# Editing an antibody Fv against an LSM domain-containing protein from Euryarchaeota

Target sequence: MPAKRKYWDEFERNLGKLVEVHTFDGKVYRGFLSSYEEKHGNIYLERVKEKREIDGEERFEVVEGVGIAFRGHNVTRIIFLER

Starting Fv, numbered sequentially along each chain: VH: QVQLTESGPGLVAPSQSLSITCTVSGFSSDFHPDHWVRQPPGKGLEWLVVIFQSGRAEYNSALKSRLSISKDNSKSQVFLKMNSLQTDDTAMYYCARVFNLDYWGQGTTLTVSS VL: DIELTQSPATLSVTPGDSVSLSCRASQSVEEQLHWYQQKSHESPRLLIKYIDEPASGIPSRFSGSGSGTDFTLSINSVETEDFGMYFCQQNYQYPFTFGGGTKLEIK

The two are predicted to dock like this:
């Protein structure tokens, strides 16, 4: 219980801030944390960019026209990029 | 459809306290933060406070000593209290939802006058 | 506190003109700069979030640009319904702050 509360407290403190999400399919995304749902671990990002390899270089490319909802069980890691 | 509705006393005497309520409907998940913003007649917008799902709040430091915010998630209501009202607290008071203030209520007017 | 300075204070235009509204921040707000429209006797309405992303249902004539401390809201071919106040807002750092506004009025 206390460990789960500490985990979600970090999400709350990072609302509106840039985060990085890693998924089980190996993809990496960055976006602004817009909301989250504790019960299922779902998170929603806005202004989302996906890490891609273009001409041998890695960079983050805009995922056009959408926010992205991540189902909690598909997420392997979340990195809070702003302090 | 998303709706935010403010309700408050309208007219209050100086030195008294403001209590206003925002009722939020039309959201399927309620982890979004809520804000209060005010606008004096003919003037610009002043952000007052944000409250998160947990009840944690961040106040505008210029007003923090006079402001108190709370919420009742079961009723989807947010409550703002402001103490020691003066005439320059006369304004339209808005609640707004989501971190980027995506949704706004119609506002409730507060007039502070003797 | 991060101060947002909007200019000009008033823009007088004829419907069909294209205009640009400026917002300058006293320090970097990264991408956390948003634009609101407020028509007479109405609540503010979110127009543009994150500098250049239109909010849901916003006409394509509205666009945003800029970075860091210098931001612009552009209205291509102003329509009569566009007259009113325009505010920029930052939510990068507490307290969140609004610019003083630009009034768009008919010439």
């Amino acid at each position: 219980m206390p460990a789960k509360r500490k985990y979600w407290d970090e999400f709350e403190r990072n609302l509106g801030k840039l985060v990085e999400v890693h998924t089980f399919d190996g993809k990496v995304y960055r976006g602004f944390l817009s909301s989250y749902e504790e019960k299922h671990g779902n998170i929603y990002l806005e202004r989302v960019k996906e890490k891609r390899e273009i001409d041998g270089e890695e960079r983050f490319e805009v995922v056009e026209g959408v926010g992205i909802a991540f189902r909690g069980h598909n997420v392997t890691r979340i990195i809070f990029l702003e302090r | 459809q998303v709706q935010l509705t403010e309700s408050g006393p309208g007219l209050v005497a100086p030195s008294q306290s403001l209590s206003i309520t925002c009722t939020v409907s039309g959201f399927s998940s309620d982890f979004h933060p809520d804000h209060w913003v005010r606008q004096p007649p003919g003037k610009g917008l002043e952000w007052l406070v944000v409250i998160f799902q947990s009840g944690r709040a961040e106040y505008n430091s210029a007003l923090k000593s006079r402001l108190s915010i709370s919420k009742d998630n079961s009723k989807s209501q947010v409550f703002l209290k402001m103490n020691s009202l003066q005439t320059d607290d006369t304004a339209m008071y808005y609640c707004a939802r989501v971190f980027n203030l995506d949704y706004w209520g119609q506002g409730t007017t507060l007039t502070v006058s003797s | 506190d991060i101060e947002l300075t909007q200019s000009p204070a008033t823009l007088s235009v004829t419907p069909g003109d294209s205009v640009s509204l400026s917002c300058r921040a006293s320090q970097s707000v990264e991408e956390q700069l948003h634009w609101y429209q407020q028509k007479s006797h109405e609540s503010p309405r979110l127009l543009i979030k994150y500098i250049d992303e239109p909010a849901s249902g916003i006409p394509s004539r509205f666009s945003g640009s800029g970075s860091g401390t210098d931001f612009t809201l552009s209205i291509n071919s102003v329509e009569t319904e566009d007259f009113g106040m325009y505010f920029c807002q930052q939510n990068y750092q507490y307290p969140f702050t609004f610019g003083g506004g630009t009034k768009l009025e008919i010439k």

All structures and outcomes here come from computer prediction, not from laboratory measurement.

## 1. VH S54→A

In CDR-H2, VH S54 hydrogen-bonds to E12 on a target helix. What happens when alanine takes its place?

Result: Predicted binding is weaker, and the mutant cannot be placed reliably on the target. Alanine lacks the hydroxyl, so the lost hydrogen bond is the likely cost. The starting design remains the running best.

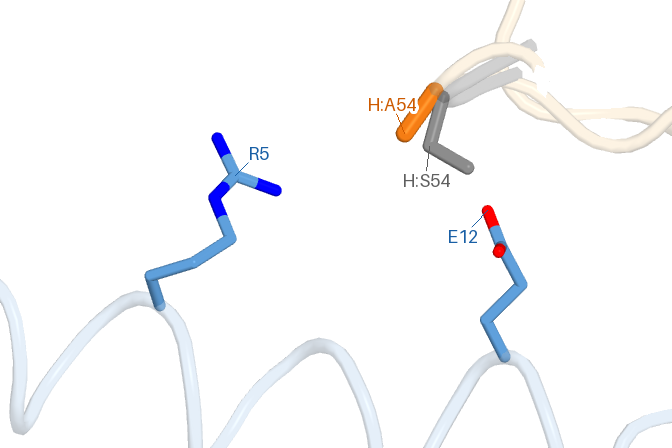
VH S54→A overlaid on the earlier pose near target R5 and E12, with the old side chain gray, the new one orange and target residues blue. The close-ups each come from a single predicted structure, whose polar contacts are dashed; the text follows the consensus of the predictions, so the two can differ.

## 2. VL Q32→N and VL D52→S

VL Q32 in CDR-L1 hydrogen-bonds to the backbone of target G16, while VL D52 in CDR-L2 forms a salt bridge with target R47. How does the Fv fare with a shorter amide and a neutral serine?

Result: The mutant comes out behind in the prediction, with an uncertain pose. Asparagine may fall short of the backbone, and serine cannot form a salt bridge, but this mutant cannot separate the two effects. Neither edit is kept.

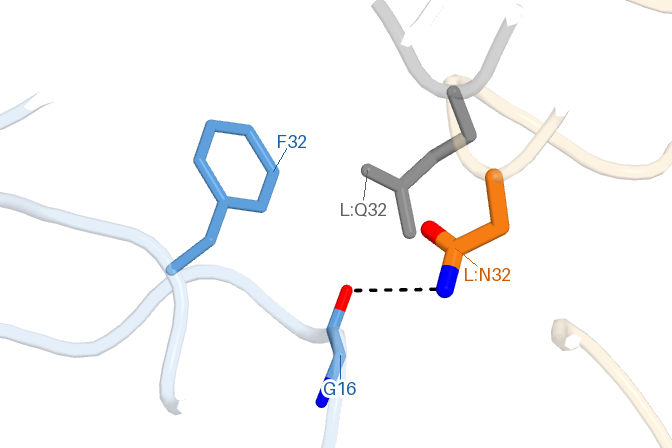
VL Q32→N beside target G16 and F32.

## 3. VH F52→N

The ring of VH F52, in CDR-H2, rests against target E12 and L15. What does a small polar side chain do here?

Result: The modelled interface deteriorates sharply, and no dependable pose emerges. Asparagine probably cannot cover the leucine and the nonpolar stem of the glutamate as the ring does. VH F52 stays.

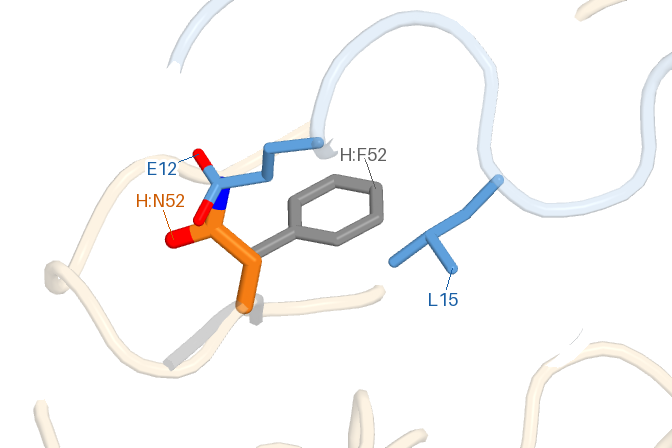
VH F52→N overlaid on the earlier pose, with target E12 and L15.

## 4. VH Q53→M and VL E31→N

VH Q53 in CDR-H2 only grazes target E38. VL E31 in CDR-L1 lies against target F32 and forms a salt bridge with target R47. What follows when both change?

Result: Predicted binding is much weaker, and the new side chains have no trustworthy position. Losing the charge opposite target R47 is a plausible cause, though the methionine may also contribute. Both edits are dropped.

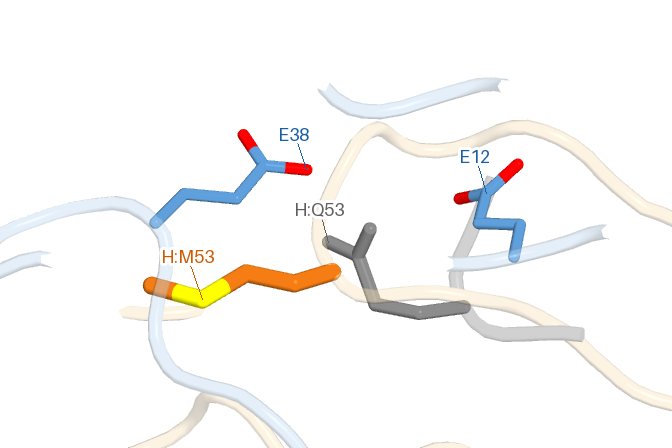
VH Q53→M with target E12 and E38.

## 5. VH N100→I

VH N100 in CDR-H3 hydrogen-bonds to E46 on a target strand. How does a branched hydrocarbon compare?

Result: This mutant falls far behind in the prediction and has no clear binding geometry. Isoleucine offers no side-chain donor, so it would likely crowd the carboxylate while depriving it of a partner. The running best is unchanged.

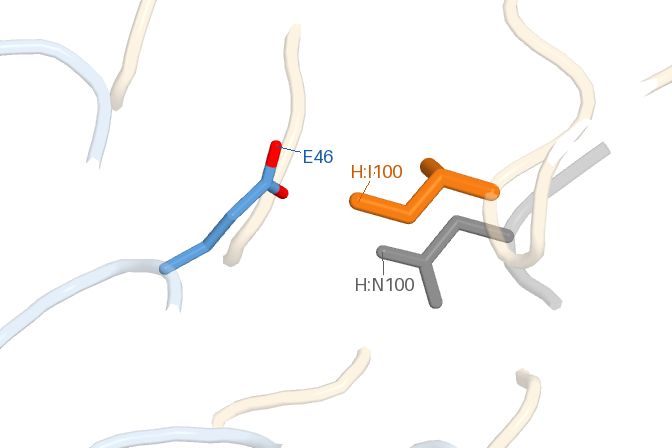
VH N100→I next to target E46.

## 6. VL D52→S

VL D52 pairs with R47 in a target loop. What does the serine edit do on its own?

Result: The modelled interface deteriorates greatly, leaving the pose in doubt. This points to the salt bridge as an important contact. Mutant 2 includes the same edit yet loses less, a difference the contacts do not explain, so it offers no evidence that VL Q32→N is harmful. The aspartate stays.

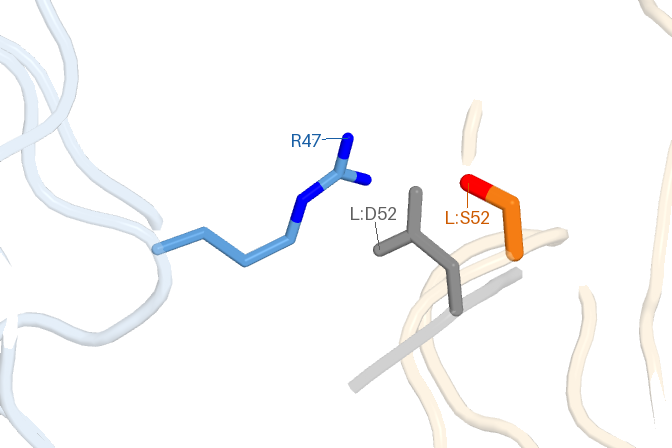
VL D52→S next to target R47.

## 7. VL K49→S

VL K49 is a framework residue that forms a salt bridge with target E46. What is the effect of serine at this position outside the CDRs?

Result: Predicted binding becomes far weaker, without a reliable pose. Serine has neither the reach nor the charge of lysine, which suggests that this framework position is a working part of the interface. The edit is discarded.

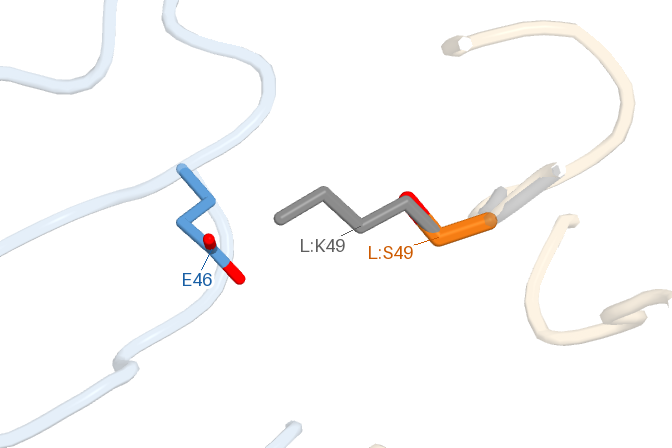
VL K49→S overlaid on the earlier pose, with target E46.

## 8. VH R56→K and VH V98→H

VH R56 in CDR-H2 forms a salt bridge with target E12, and VH V98 in CDR-H3 just brushes target S34. How do another positive residue and a larger ring perform together?

Result: The pair comes out well behind in the prediction, and its placement is uncertain. Lysine keeps the charge but lacks arginine's broad hydrogen-bonding head, while histidine may crowd its surroundings. Either could be responsible, and neither is kept.

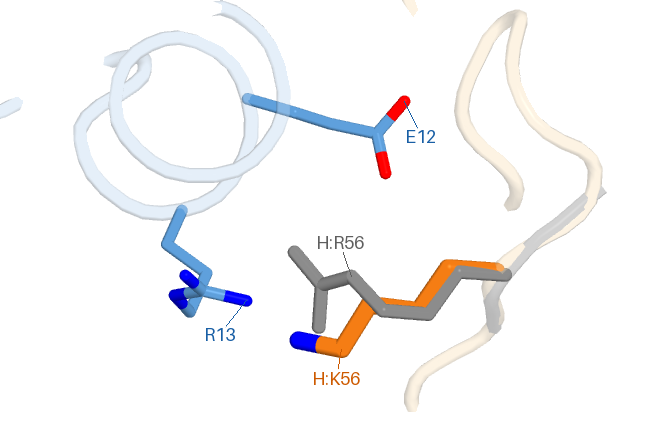
VH R56→K overlaid on the earlier pose near target E12 and R13.

## 9. VH R56→M

VH R56 still supplies the positive charge facing target E12. What happens with a long but uncharged side chain?

Result: Predicted binding is again much weaker, and the model settles on no convincing arrangement. The lost salt bridge is the likely reason. Given mutant 8, arginine's shape may matter as well as its charge, although lysine is never tested alone. VH R56 remains.

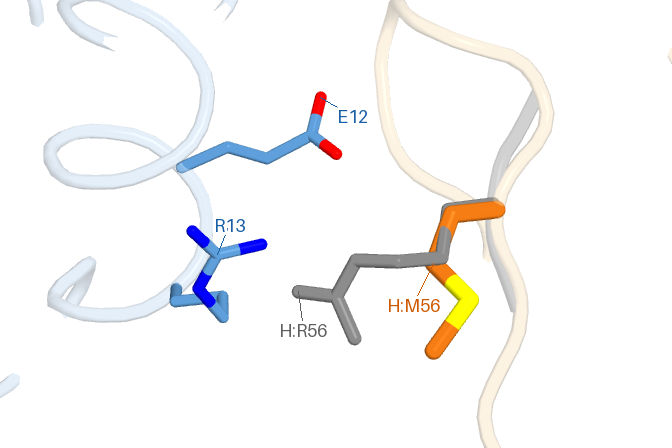
VH R56→M overlaid on the earlier pose near target E12 and R13.

## 10. VL Y50→D

VL Y50 in CDR-L2 lies against target F32 and E46 and hydrogen-bonds to E46. It also has a hydrogen bond with target R47 that involves the backbone. How does aspartate fare here?

Result: The modelled interface deteriorates severely, and the pose is unresolved. Aspartate removes the aromatic surface and would put a negative charge near target E46, both plausible penalties. The tyrosine is retained.

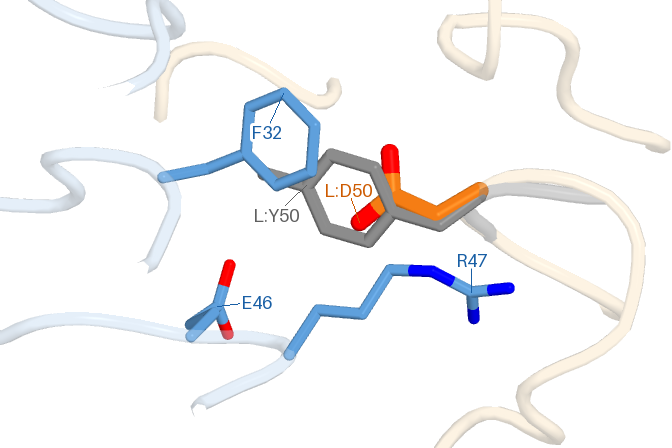
VL Y50→D overlaid on the earlier pose, with target F32, E46 and R47.

## 11. VH F31→M and VH F52→Y

VH F31 in CDR-H1 leans on target Y36 and E37, and VH F52 covers target E12 and L15. What comes of making the first flexible and adding a hydroxyl to the second?

Result: The mutant comes out behind in the prediction, with no dependable contacts to inspect. The hydroxyl may fit poorly, or methionine may suit its site less well, but the cause cannot be assigned. The starting design is still the running best.

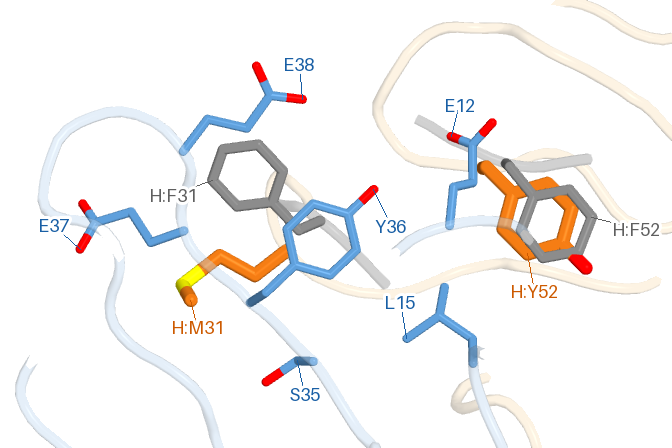
VH F31→M and VH F52→Y with target E12, L15, S35, Y36, E37 and E38.

## 12. VH F31→D

The VH F31 ring contacts Y36 and E37 on a target strand. What does a short acidic residue do instead?

Result: Predicted binding is about the same. VH D31 loses contact with target Y36, still touches target E37 and hydrogen-bonds to the backbone of target E38. The new bond may offset the lost packing, suggesting that a ring is not essential here. The edit is not carried forward.

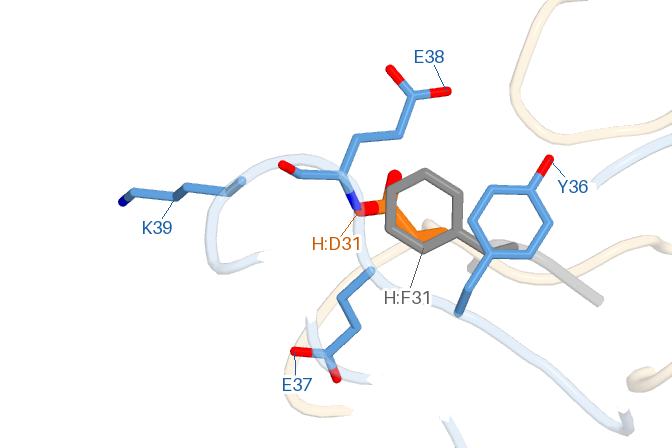
VH F31→D among target Y36, E37, E38 and K39.

## 13. VH D30→L

VH D30 in CDR-H1 has no consistent contact with the target. What changes when it becomes leucine?

Result: The modelled interface improves. VH L30 nestles against target Y36 and Y44, probably burying aromatic surface that suits a hydrocarbon better than a carboxylate. VH F31 loses contact with target E37 but gains a backbone-to-backbone hydrogen bond with target Y36. VL E31 also gains a salt bridge with target K49. This mutant becomes the running best.

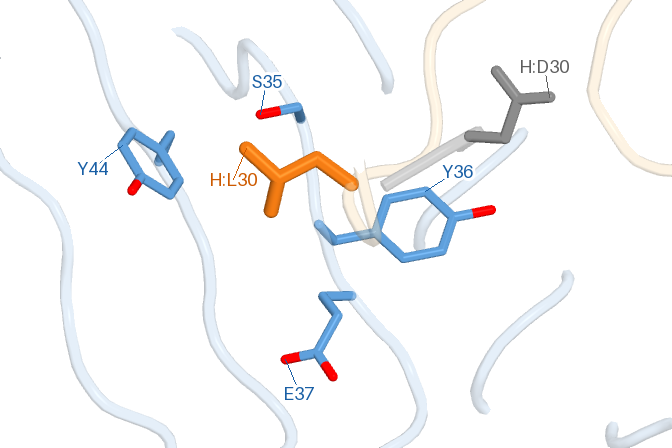
VH D30→L, with the old binder overlaid on the new pose, near target S35, Y36, E37 and Y44.

## 14. VH F31→N and VL Y92→R

In the running best, VH F31 touches target Y36 and E38 and pairs its backbone with that of Y36. VL Y92 in CDR-L3 makes no lasting target contact. How do an amide and a positive charge compare?

Result: Predicted binding is stronger. VH N31 keeps the backbone pairing and packing with target Y36 and adds a hydrogen bond to that residue's backbone, though contact with target E38 is lost. VL R92 forms a salt bridge with E82 in a target loop. Either edit could account for the gain, and both join the running best.

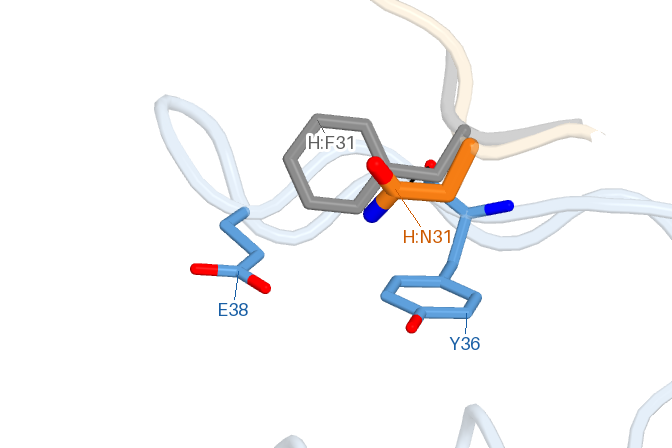
VH F31→N beside target Y36 and E38.

## 15. VH V98→A

VH V98 in CDR-H3 has no consistent target contact in the running best. What does trimming it to alanine do?

Result: The mutant comes out ahead in the prediction and becomes the running best. VH A98 makes no regular contact either. Elsewhere, VH N31 trades its added hydrogen bond to the target Y36 backbone for a backbone hydrogen bond with target S35. Less bulk may let the loops settle differently, but direct contacts do not explain the gain.

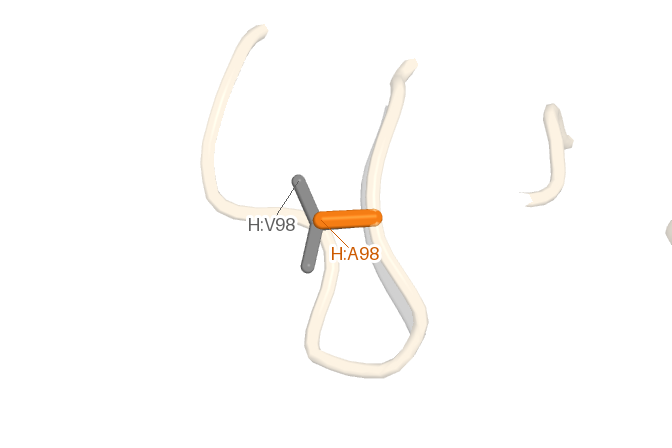
VH V98→A, with no target residue close enough to be drawn.

## What this target wants from a binder

The overall best is mutant 15, carrying VH D30→L, VH F31→N, VH V98→A and VL Y92→R. Its predicted binding is much stronger than that of the starting design, although confidence in the modelled interface is only moderate.

Final Fv: VH: QVQLTESGPGLVAPSQSLSITCTVSGFSSLNHPDHWVRQPPGKGLEWLVVIFQSGRAEYNSALKSRLSISKDNSKSQVFLKMNSLQTDDTAMYYCARAFNLDYWGQGTTLTVSS VL: DIELTQSPATLSVTPGDSVSLSCRASQSVEEQLHWYQQKSHESPRLLIKYIDEPASGIPSRFSGSGSGTDFTLSINSVETEDFGMYFCQQNRQYPFTFGGGTKLEIK

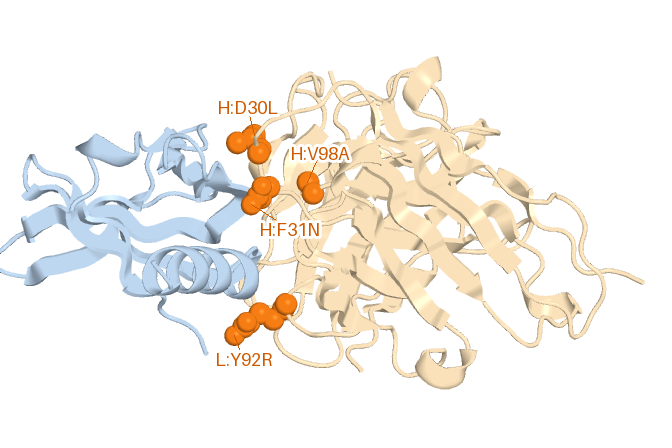
The whole final complex, with the target pale blue, the binder pale orange and side chains that differ from the start as orange spheres.

The predictions favor keeping the polar partners of the target's charged residues. Target E12 is served by the VH S54 hydroxyl and the positive VH R56. Target E46 is served by the VH N100 amide, the positive VL K49 and the VL Y50 hydroxyl. Target R47 pairs with acidic VL D52 and VL E31, though the latter is never edited alone.

They also favor aromatic rings at VH F52, over target L15, and at VL Y50, over target F32, along with hydrophobic VH L30 by target Y44. Small VH A98 is preferred to valine. Polar VH N31 along target Y36 and positive VL R92 opposite target E82 are supported only as a pair.

The edits to avoid, according to these predictions, are those that strip a charge or hydrogen-bonding group from the partners of target E12, E46 and R47, or that replace the ring of VH F52 or VL Y50 with a small polar side chain.